# Designing a minibinder against a Christiangramia DUF2141 protein

The target is a DUF2141 domain-containing protein from Christiangramia.

Target sequence: MKTIALLLAMLLGTFVQAQTQDEGILQVEVPNVQSAEGAVLFALYTESNFMKPDAGITARSEIMDGKASVSFDNLAPGTYAILVLHDKNNNQKMDFDSNGMPLENFGSSGDTINYAPPNWPNSQFKFEGGTKTIEIRF

Starting binder: SEEDFEEFLEEFEELYDEYKETGDEDIENELLELFFFAMAYFFGDRELAERFYEEAMELAKDDEELQKKLKGQFNWFFGQ

Predicted starting complex, target first:
Amino acid sequence: MKTIALLLAMLLGTFVQAQTQDEGILQVEVPNVQSAEGAVLFALYTESNFMKPDAGITARSEIMDGKASVSFDNLAPGTYAILVLHDKNNNQKMDFDSNGMPLENFGSSGDTINYAPPNWPNSQFKFEGGTKTIEIRF
Amino acid sequence: SEEDFEEFLEEFEELYDEYKETGDEDIENELLELFFFAMAYFFGDRELAERFYEEAMELAKDDEELQKKLKGQFNWFFGQ
């Protein structure tokens, strides 16, 4: 009985994935969160809305064993960029020091340079559907 | 685009007016975040980024500490 129900669930899942190959799942992992305070915020952008106020698709991850991760489901193929922020005080905003520099760690997708300003050309990546996992480091 | 510039600037001016009235550090933080986003957005258009910086510095002309922070962000994005 239980074995048959499991097989039917797997078959239904298989049919659903075959029917939805245009959209996919983007899994994003941050392996190097330096401390356990707060959470990690993720923002998914397209070129036209990159860094615009109140734009993009946002998500939040708890920190587990120095890592954070989220999944963007039902994501159409396209070109995207992801920014991540270690929101240590849970205010859902960046915080800045007396020189105007970010106090909290951030990172971006793509070909990043450590501590470089975020920018679309270096952050962008292509998502072609299916299931893809990318890693973003602080 | 000039339309995006006007959107960013309008929001910045509204926040600055609130900051000027209240002195609220949370509003100052929002100003710095919005400026940071503007610099990132206009990274590929230095002329618009410089215009935005000039507008922000003029608004904050009587606030030396805010000016220092805005200048720090601008120089980080555009260097030297």

Every structure and outcome here comes from comparing computed models, and none has been measured.

## Round 1

We begin with p.Ala40Gly/p.Gln73Leu. Binder Ala40 rests against target Met51, and binder Gln73 hydrogen-bonds to the backbone of target Gly100. Predicted affinity after the pair is essentially unchanged, so the starting design stays. Both new residues only graze the target, which suggests that neither the methyl group nor that hydrogen bond is essential.

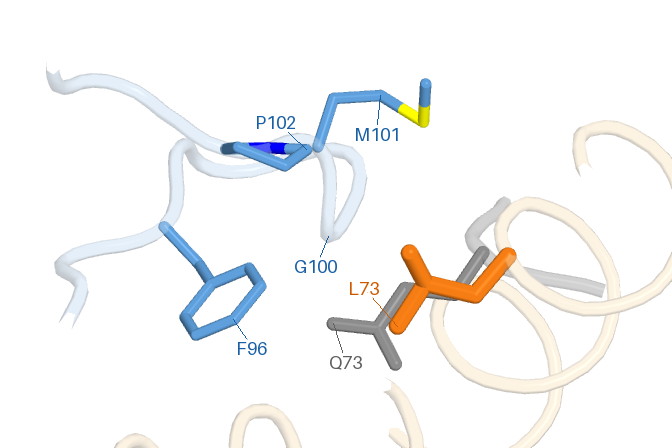
Close-up of p.Gln73Leu near target Phe96 and Gly100 to Pro102, with the old side chain gray, the new one orange and target residues blue. Throughout, dashed lines are the polar contacts of just the one model drawn; the text follows the consensus of the predictions, so the two can differ.

## Round 2

In p.Phe37Ile/p.Lys69Ile, the binder gives up a ring on target Met51 and a lysine lying along the target's Ser98 to Gly100 loop. Here is the call: predicted binding is sharply down. Ile37 still reaches Met51, while Ile69 scarcely meets the loop. These modest changes hardly explain such a drop, although beta-branched isoleucine may sit awkwardly in either helix.

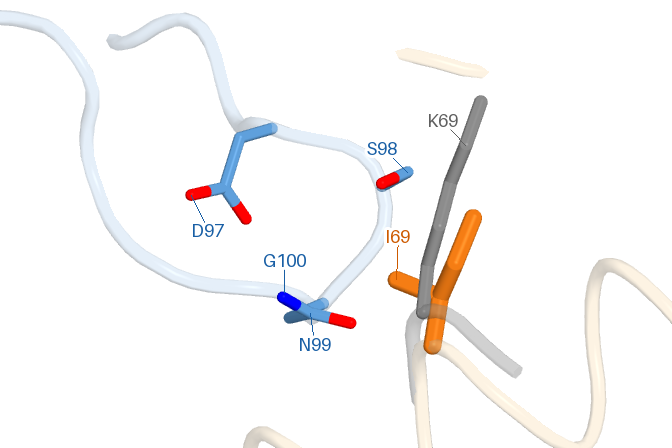
Close-up of p.Lys69Ile beside target Asp97 to Gly100.

## Round 3

Next comes p.Phe36Lys/p.Phe77Gln. Binder Phe36 nestles among target Met51, Met94, Phe96, Pro102 and Pro118, and binder Phe77 covers target Pro117 and Pro118. The way I see it, this is a large loss for predicted binding. The model can no longer place the binder reliably. Burying a charge in that greasy pocket is probably costly, though the loss of the second ring may contribute.

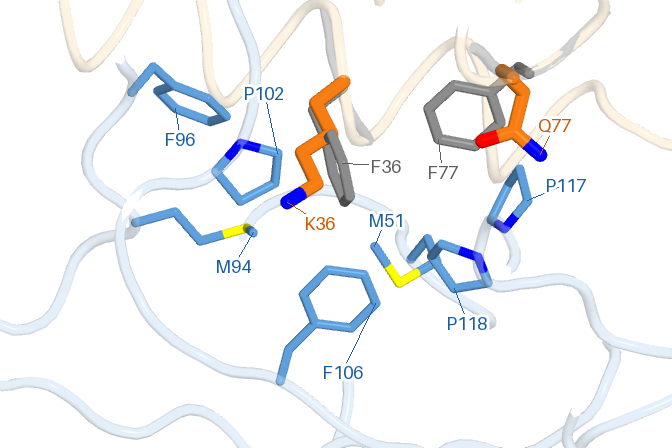
The p.Phe36Lys/p.Phe77Gln variant laid onto the earlier pose, near target Met51, Met94, Phe96, Pro102, Pro117 and Pro118.

## Round 4

The mutations are p.Glu33Leu/p.Gln73Leu. Binder Glu33 lies against target Lys93 and Phe96 and hydrogen-bonds to the Met94 backbone, while binder Gln73 bonds to target Gly100. Modelled affinity is greatly reduced. Both leucines touch Phe96, but neither can make the old hydrogen bond. Since Leu73 was tolerated in round 1, I suspect the loss of Glu33's polar anchor.

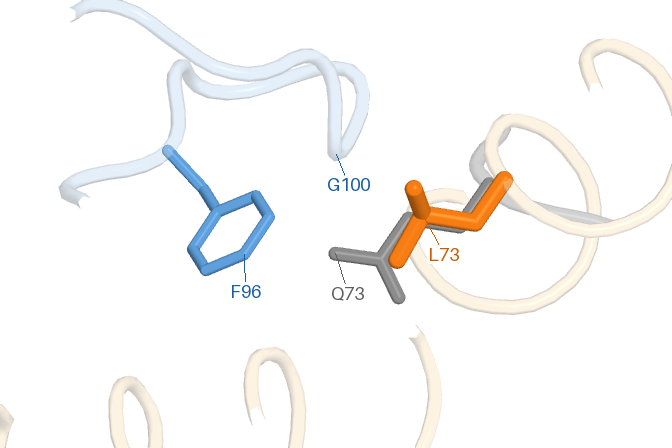
Close-up of p.Gln73Leu with target Phe96 and Gly100.

## Round 5

With p.Phe43Tyr/p.Gly72Ser, we alter binder Phe43, a loop residue against target Asn119, and binder Gly72, which skims target Asn99 and Met101. The computed call is that binding is flat, and the start remains the best design so far. Tyr43 keeps its contact. Ser72 bonds to the Asn99 backbone and meets Met101, but binder Gln73 loses its packing against Gly100, perhaps offsetting the gain.

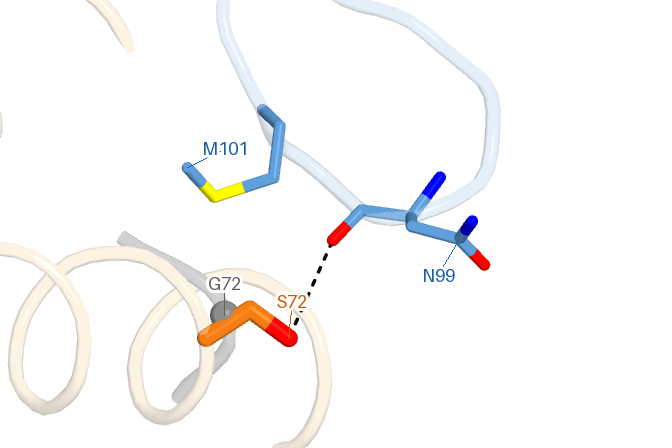
Close-up of p.Gly72Ser with target Asn99 and Met101.

## Round 6

Now take p.Phe8Met/p.Tyr41His. Both of these binder rings lean on target Lys52, and Phe8 also touches Pro53. I read the prediction as a large gain for binding, making this the best design so far.

Met8 keeps the Pro53 contact, and binder Phe37 now reaches that proline too. His41 lies against target Met51 and Lys52 and hydrogen-bonds to the Phe50 backbone. Smaller side chains with a well-placed polar group may fit this loop better, but I cannot divide the credit between the mutations.

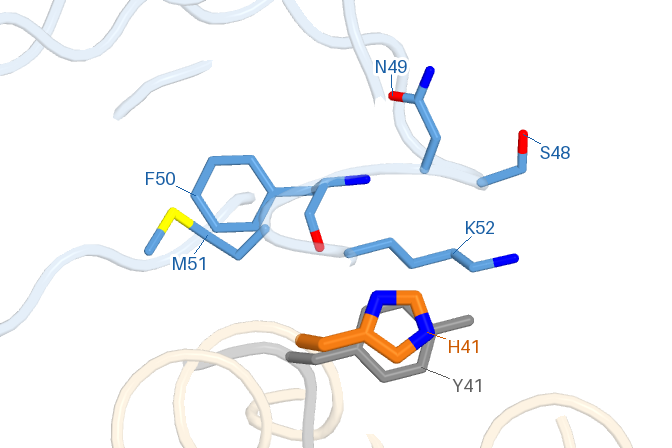
Close-up of p.Tyr41His along target Ser48 to Lys52.

## Round 7

On that new background comes p.Asn29Asp/p.Phe36Tyr. Binder Asn29 hydrogen-bonds to the target's Met94 backbone, and Phe36 fills the hydrophobic pocket. Predicted affinity is reduced. Asp29 loses the bond and brings a negative charge close to target Asp95. Tyr36 lets go of Met51, and binder Trp76 slips off target Pro102 and Phe106. Either charge repulsion or an unwelcome hydroxyl could be responsible.

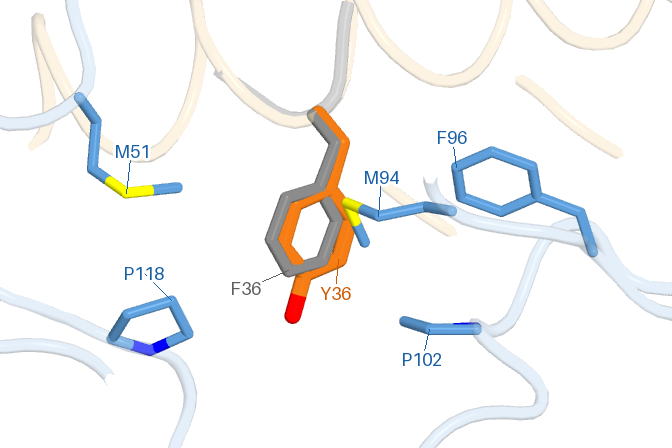
Close-up of p.Phe36Tyr among target Met51, Met94, Phe96, Pro102 and Pro118.

## Round 8

The pair p.Glu30Asp/p.Gly72Asn changes two lightly engaged binder residues: Glu30 now only brushes target Lys93, and Gly72 skims target Asn99 and Met101. Here the call is that modelled binding is up, and this becomes the best design so far.

Asp30 forms a salt bridge with Lys93, and Asn72 bonds to the Asn99 backbone. Both plausibly help, though Ser72 also bonded to that backbone without a net gain, so such a bond is no guarantee.

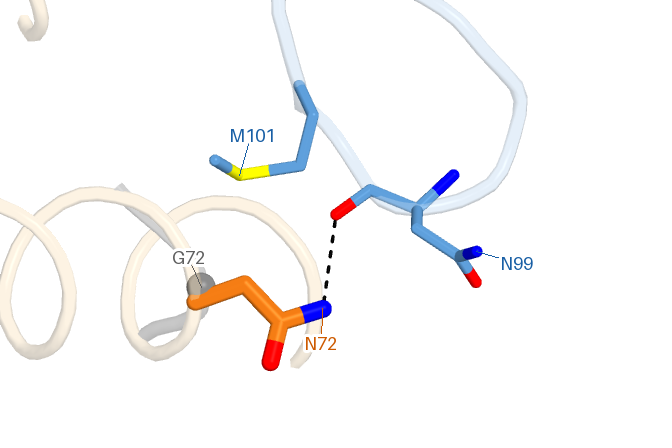
Close-up of p.Gly72Asn with target Asn99 and Met101.

## Round 9

Building on round 8, p.Lys69Leu/p.Gln73Leu replaces the binder's lysine against target Asn99 and Gly100 and its glutamine bonded to Gly100. To my eye this is a non-event for predicted binding, and it is not kept. Leu69 preserves the lysine's contacts, so charge seems unnecessary there. Leu73 trades a hydrogen bond for contact with target Phe96, while binder Trp76 loses its bond to target Tyr115.

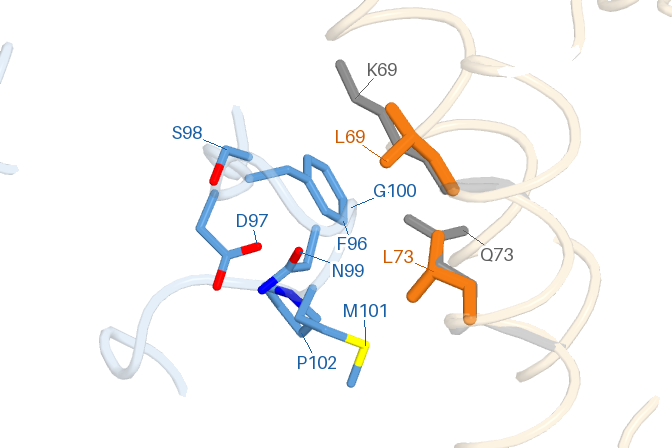
Close-up of p.Lys69Leu/p.Gln73Leu along target Phe96 to Pro102.

## Round 10

In p.Lys69Arg/p.Phe77Tyr, binder Lys69 starts against target Asn99 and Gly100, and binder Phe77 against target Pro117 and Pro118. Computed affinity is about the same, so round 8 stands. Arg69 and Tyr77 keep those contacts and add bonds to the backbones of target Ser98 and Pro118, respectively. Such bonds may do little more than replace ones made with water.

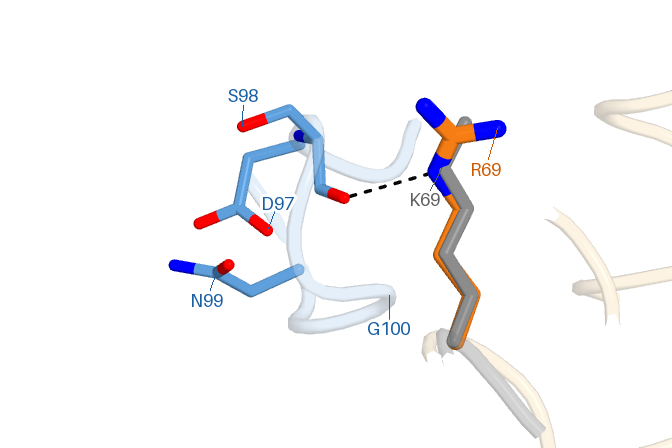
Close-up of p.Lys69Arg beside target Asp97 to Gly100.

## Round 11

Next is p.Phe37Glu/p.Ala40Lys. Both binder residues touch target Met51, and Phe37 also meets Pro53. The call from the model is that binding is far down. No dependable docking arrangement emerges, so I have no new contacts to read. Probably this nonpolar patch cannot accommodate one or both charges, or lysine is too long for the alanine's space.

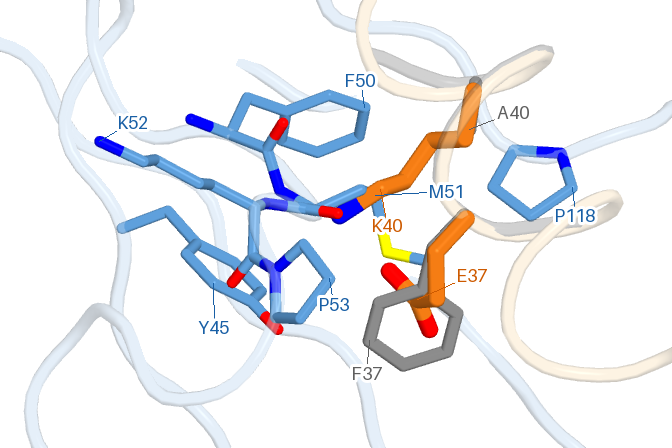
The p.Phe37Glu/p.Ala40Lys variant laid onto the earlier pose, near target Tyr45, Phe50 to Pro53 and Pro118.

## Round 12

Consider p.Asn29His/p.Phe77Trp. Binder Asn29 now bonds to the backbone at target Met94 and Phe96, while binder Phe77 covers the target's Pro117 and Pro118. As I see it, this is a heavy loss for predicted binding. His29 touches Phe96 but makes neither bond. Trp77 stays on the prolines, yet neighboring Trp76 loses packing against target Tyr115 and Ala116. Lost backbone recognition and crowding are both plausible causes.

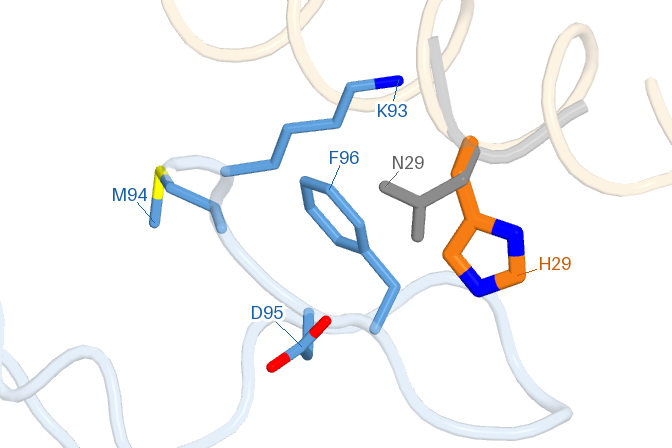
Close-up of p.Asn29His beside target Lys93 to Phe96.

## Round 13

The mutations are p.Leu34Ala/p.Trp76Tyr. Binder Leu34 hardly reaches target Pro53, whereas binder Trp76 spreads across target Met101, Pro102, Phe106 and Tyr115 to Pro117, bonding to the Tyr115 backbone. Predicted affinity is roughly unchanged, and we keep round 8. Ala34 makes no lasting contact. Tyr76 holds Met101, Ala116 and Pro117 and bonds to the Ala116 backbone, so a smaller ring with a hydrogen-bond donor apparently suffices.

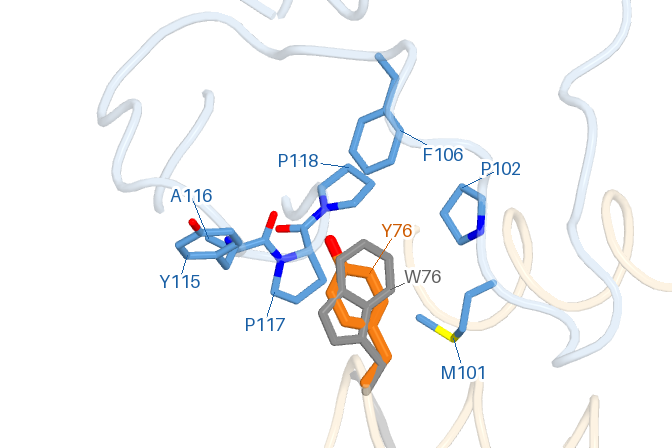
Close-up of p.Trp76Tyr among target Met101, Pro102, Phe106 and Tyr115 to Pro118.

## Round 14

With p.Asp4Gln/p.Asp30Glu, we change the binder aspartates that form salt bridges with target Lys52 and Lys93, respectively. Here is the call: expected binding is down. Gln4 leaves Lys52 and bonds to the target's Ser48 backbone, while Glu30 keeps its bridge. The missing charge at position 4 is the more visible explanation, but reversing a round 8 mutation may also cost something.

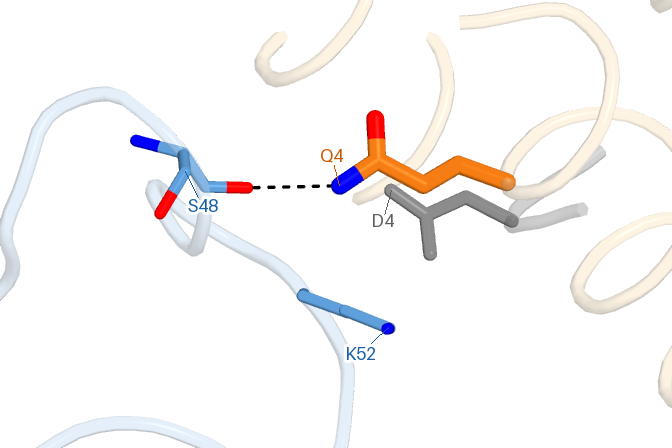
Close-up of p.Asp4Gln with target Ser48 and Lys52.

## Round 15

The pair p.Glu33Trp/p.Gln73Tyr swaps out the binder residues that bond to the target backbone at Met94 and Gly100. I take the prediction as a large loss for binding. Trp33 covers target Lys93, Met94 and Phe96, and Tyr73 meets Phe96, Gly100 and Pro102, but both bonds disappear and binder Phe36 loses Phe96. As in round 4, nonpolar contact seems a poor substitute for Glu33, and the rings may add crowding.

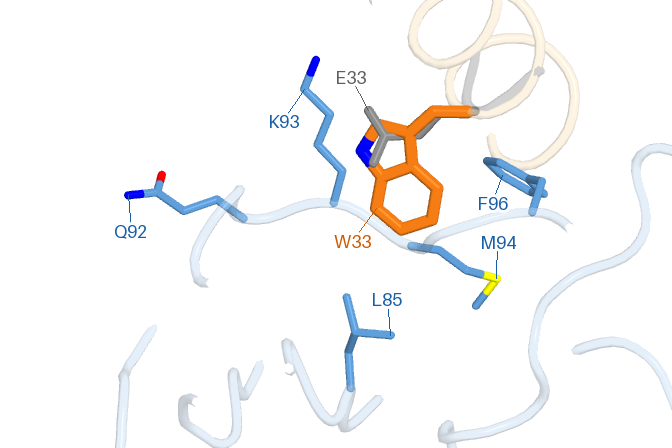
Close-up of p.Glu33Trp among target Leu85, Gln92, Lys93, Met94 and Phe96.

## Round 16

Now comes p.Asn72Ile/p.Phe77Ile. Binder Asn72 bonds to the target's Asn99 backbone, and Phe77 spans target Pro117 and Pro118. Modelled affinity after the change is reduced. Ile72 touches Asn99 and Met101 without the bond, and Ile77 reaches only Pro117. Flat aromatic faces stack well on prolines, so losing the ring could matter as much as losing the amide.

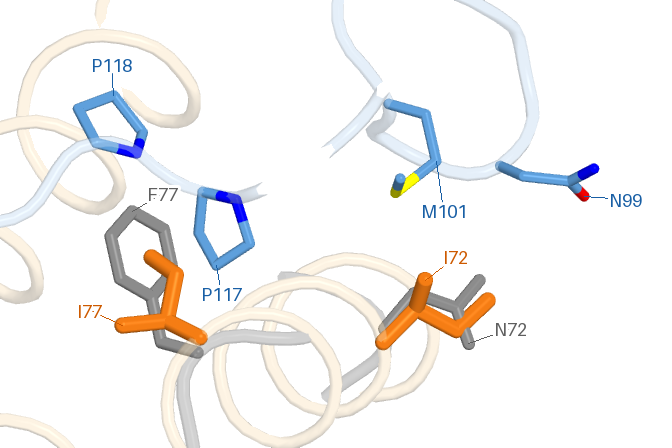
Close-up of p.Asn72Ile/p.Phe77Ile with target Asn99, Met101, Pro117 and Pro118.

## Round 17

In p.Leu32Val/p.Ala40Gly, the binder's Leu32 starts against target Phe96 and its Ala40 against target Met51. The computed call is flat binding, leaving round 8 in place. Val32 still reaches Phe96, and Gly40 only skims Phe50, Met51 and Pro118. Both positions seem able to spare a little bulk.

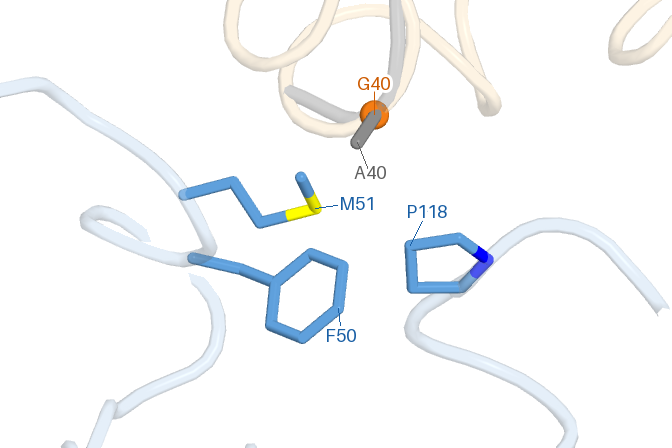
Close-up of p.Ala40Gly with target Phe50, Met51 and Pro118.

## Round 18

The mutations p.Phe37Asn/p.Ala40Gly concern binder Phe37, on target Met51 and Pro53, and Ala40, also on Met51. The way I see it, predicted binding hardly moves, and the pair is not kept. Asn37 retains Met51 but not Pro53, and Gly40 again makes only glancing contact. The ring appears dispensable here, which suggests that round 11 suffered from charge or bulk.

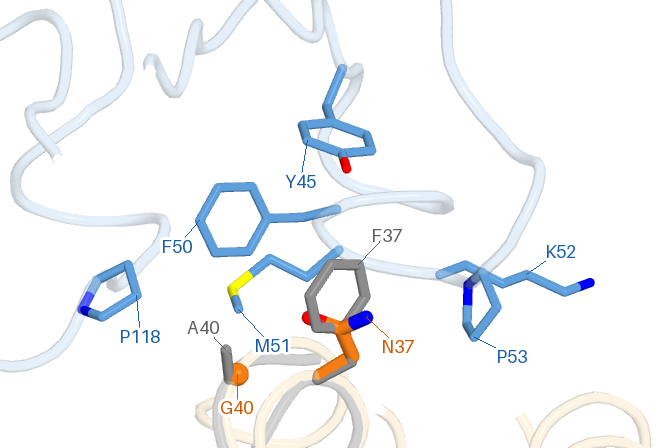
Close-up of p.Phe37Asn/p.Ala40Gly near target Tyr45, Phe50 to Pro53 and Pro118.

## The final design and what the target wants

The overall best is the round 8 design, carrying p.Phe8Met/p.Glu30Asp/p.Tyr41His/p.Gly72Asn. Its interface is confidently modelled, and it is predicted to bind far better than the start.

Final binder: SEEDFEEMLEEFEELYDEYKETGDEDIENDLLELFFFAMAHFFGDRELAERFYEEAMELAKDDEELQKKLKNQFNWFFGQ

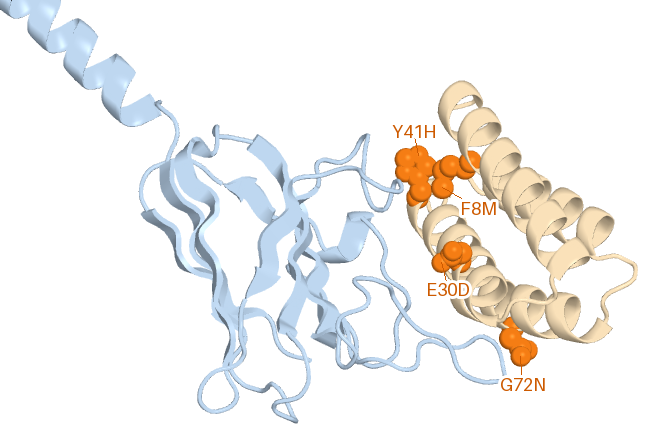
The whole final complex, with the target pale blue, the binder pale orange and side chains that differ from the start as orange spheres.

The predictions favor an aromatic core ringed by polar groups that reach the backbone of the target's loops, although paired mutations leave individual contributions inferred. The core is binder Phe36 among target Met51, Met94, Phe96, Pro102 and Pro118, with Trp or Tyr at binder position 76 and Phe or Tyr at 77 against the target's proline-rich loop.

Around it, the models prefer binder Asn29 and Glu33 bonded to the backbone near target Met94, His41 to Phe50, and Asn72 to Asn99. They also favor binder Asp4 and Asp30 opposite target Lys52 and Lys93, and Met8 against target Pro53. Binder position 40 does best kept small, while 32, 34, 37, 43, 69 and 73 each accept some substitutions.

The predictions argue against charges at binder positions 36, 37 and 40, an acid facing target Asp95, and trading the backbone bonds of Asn29 or Glu33 for bulkier or greasier contact.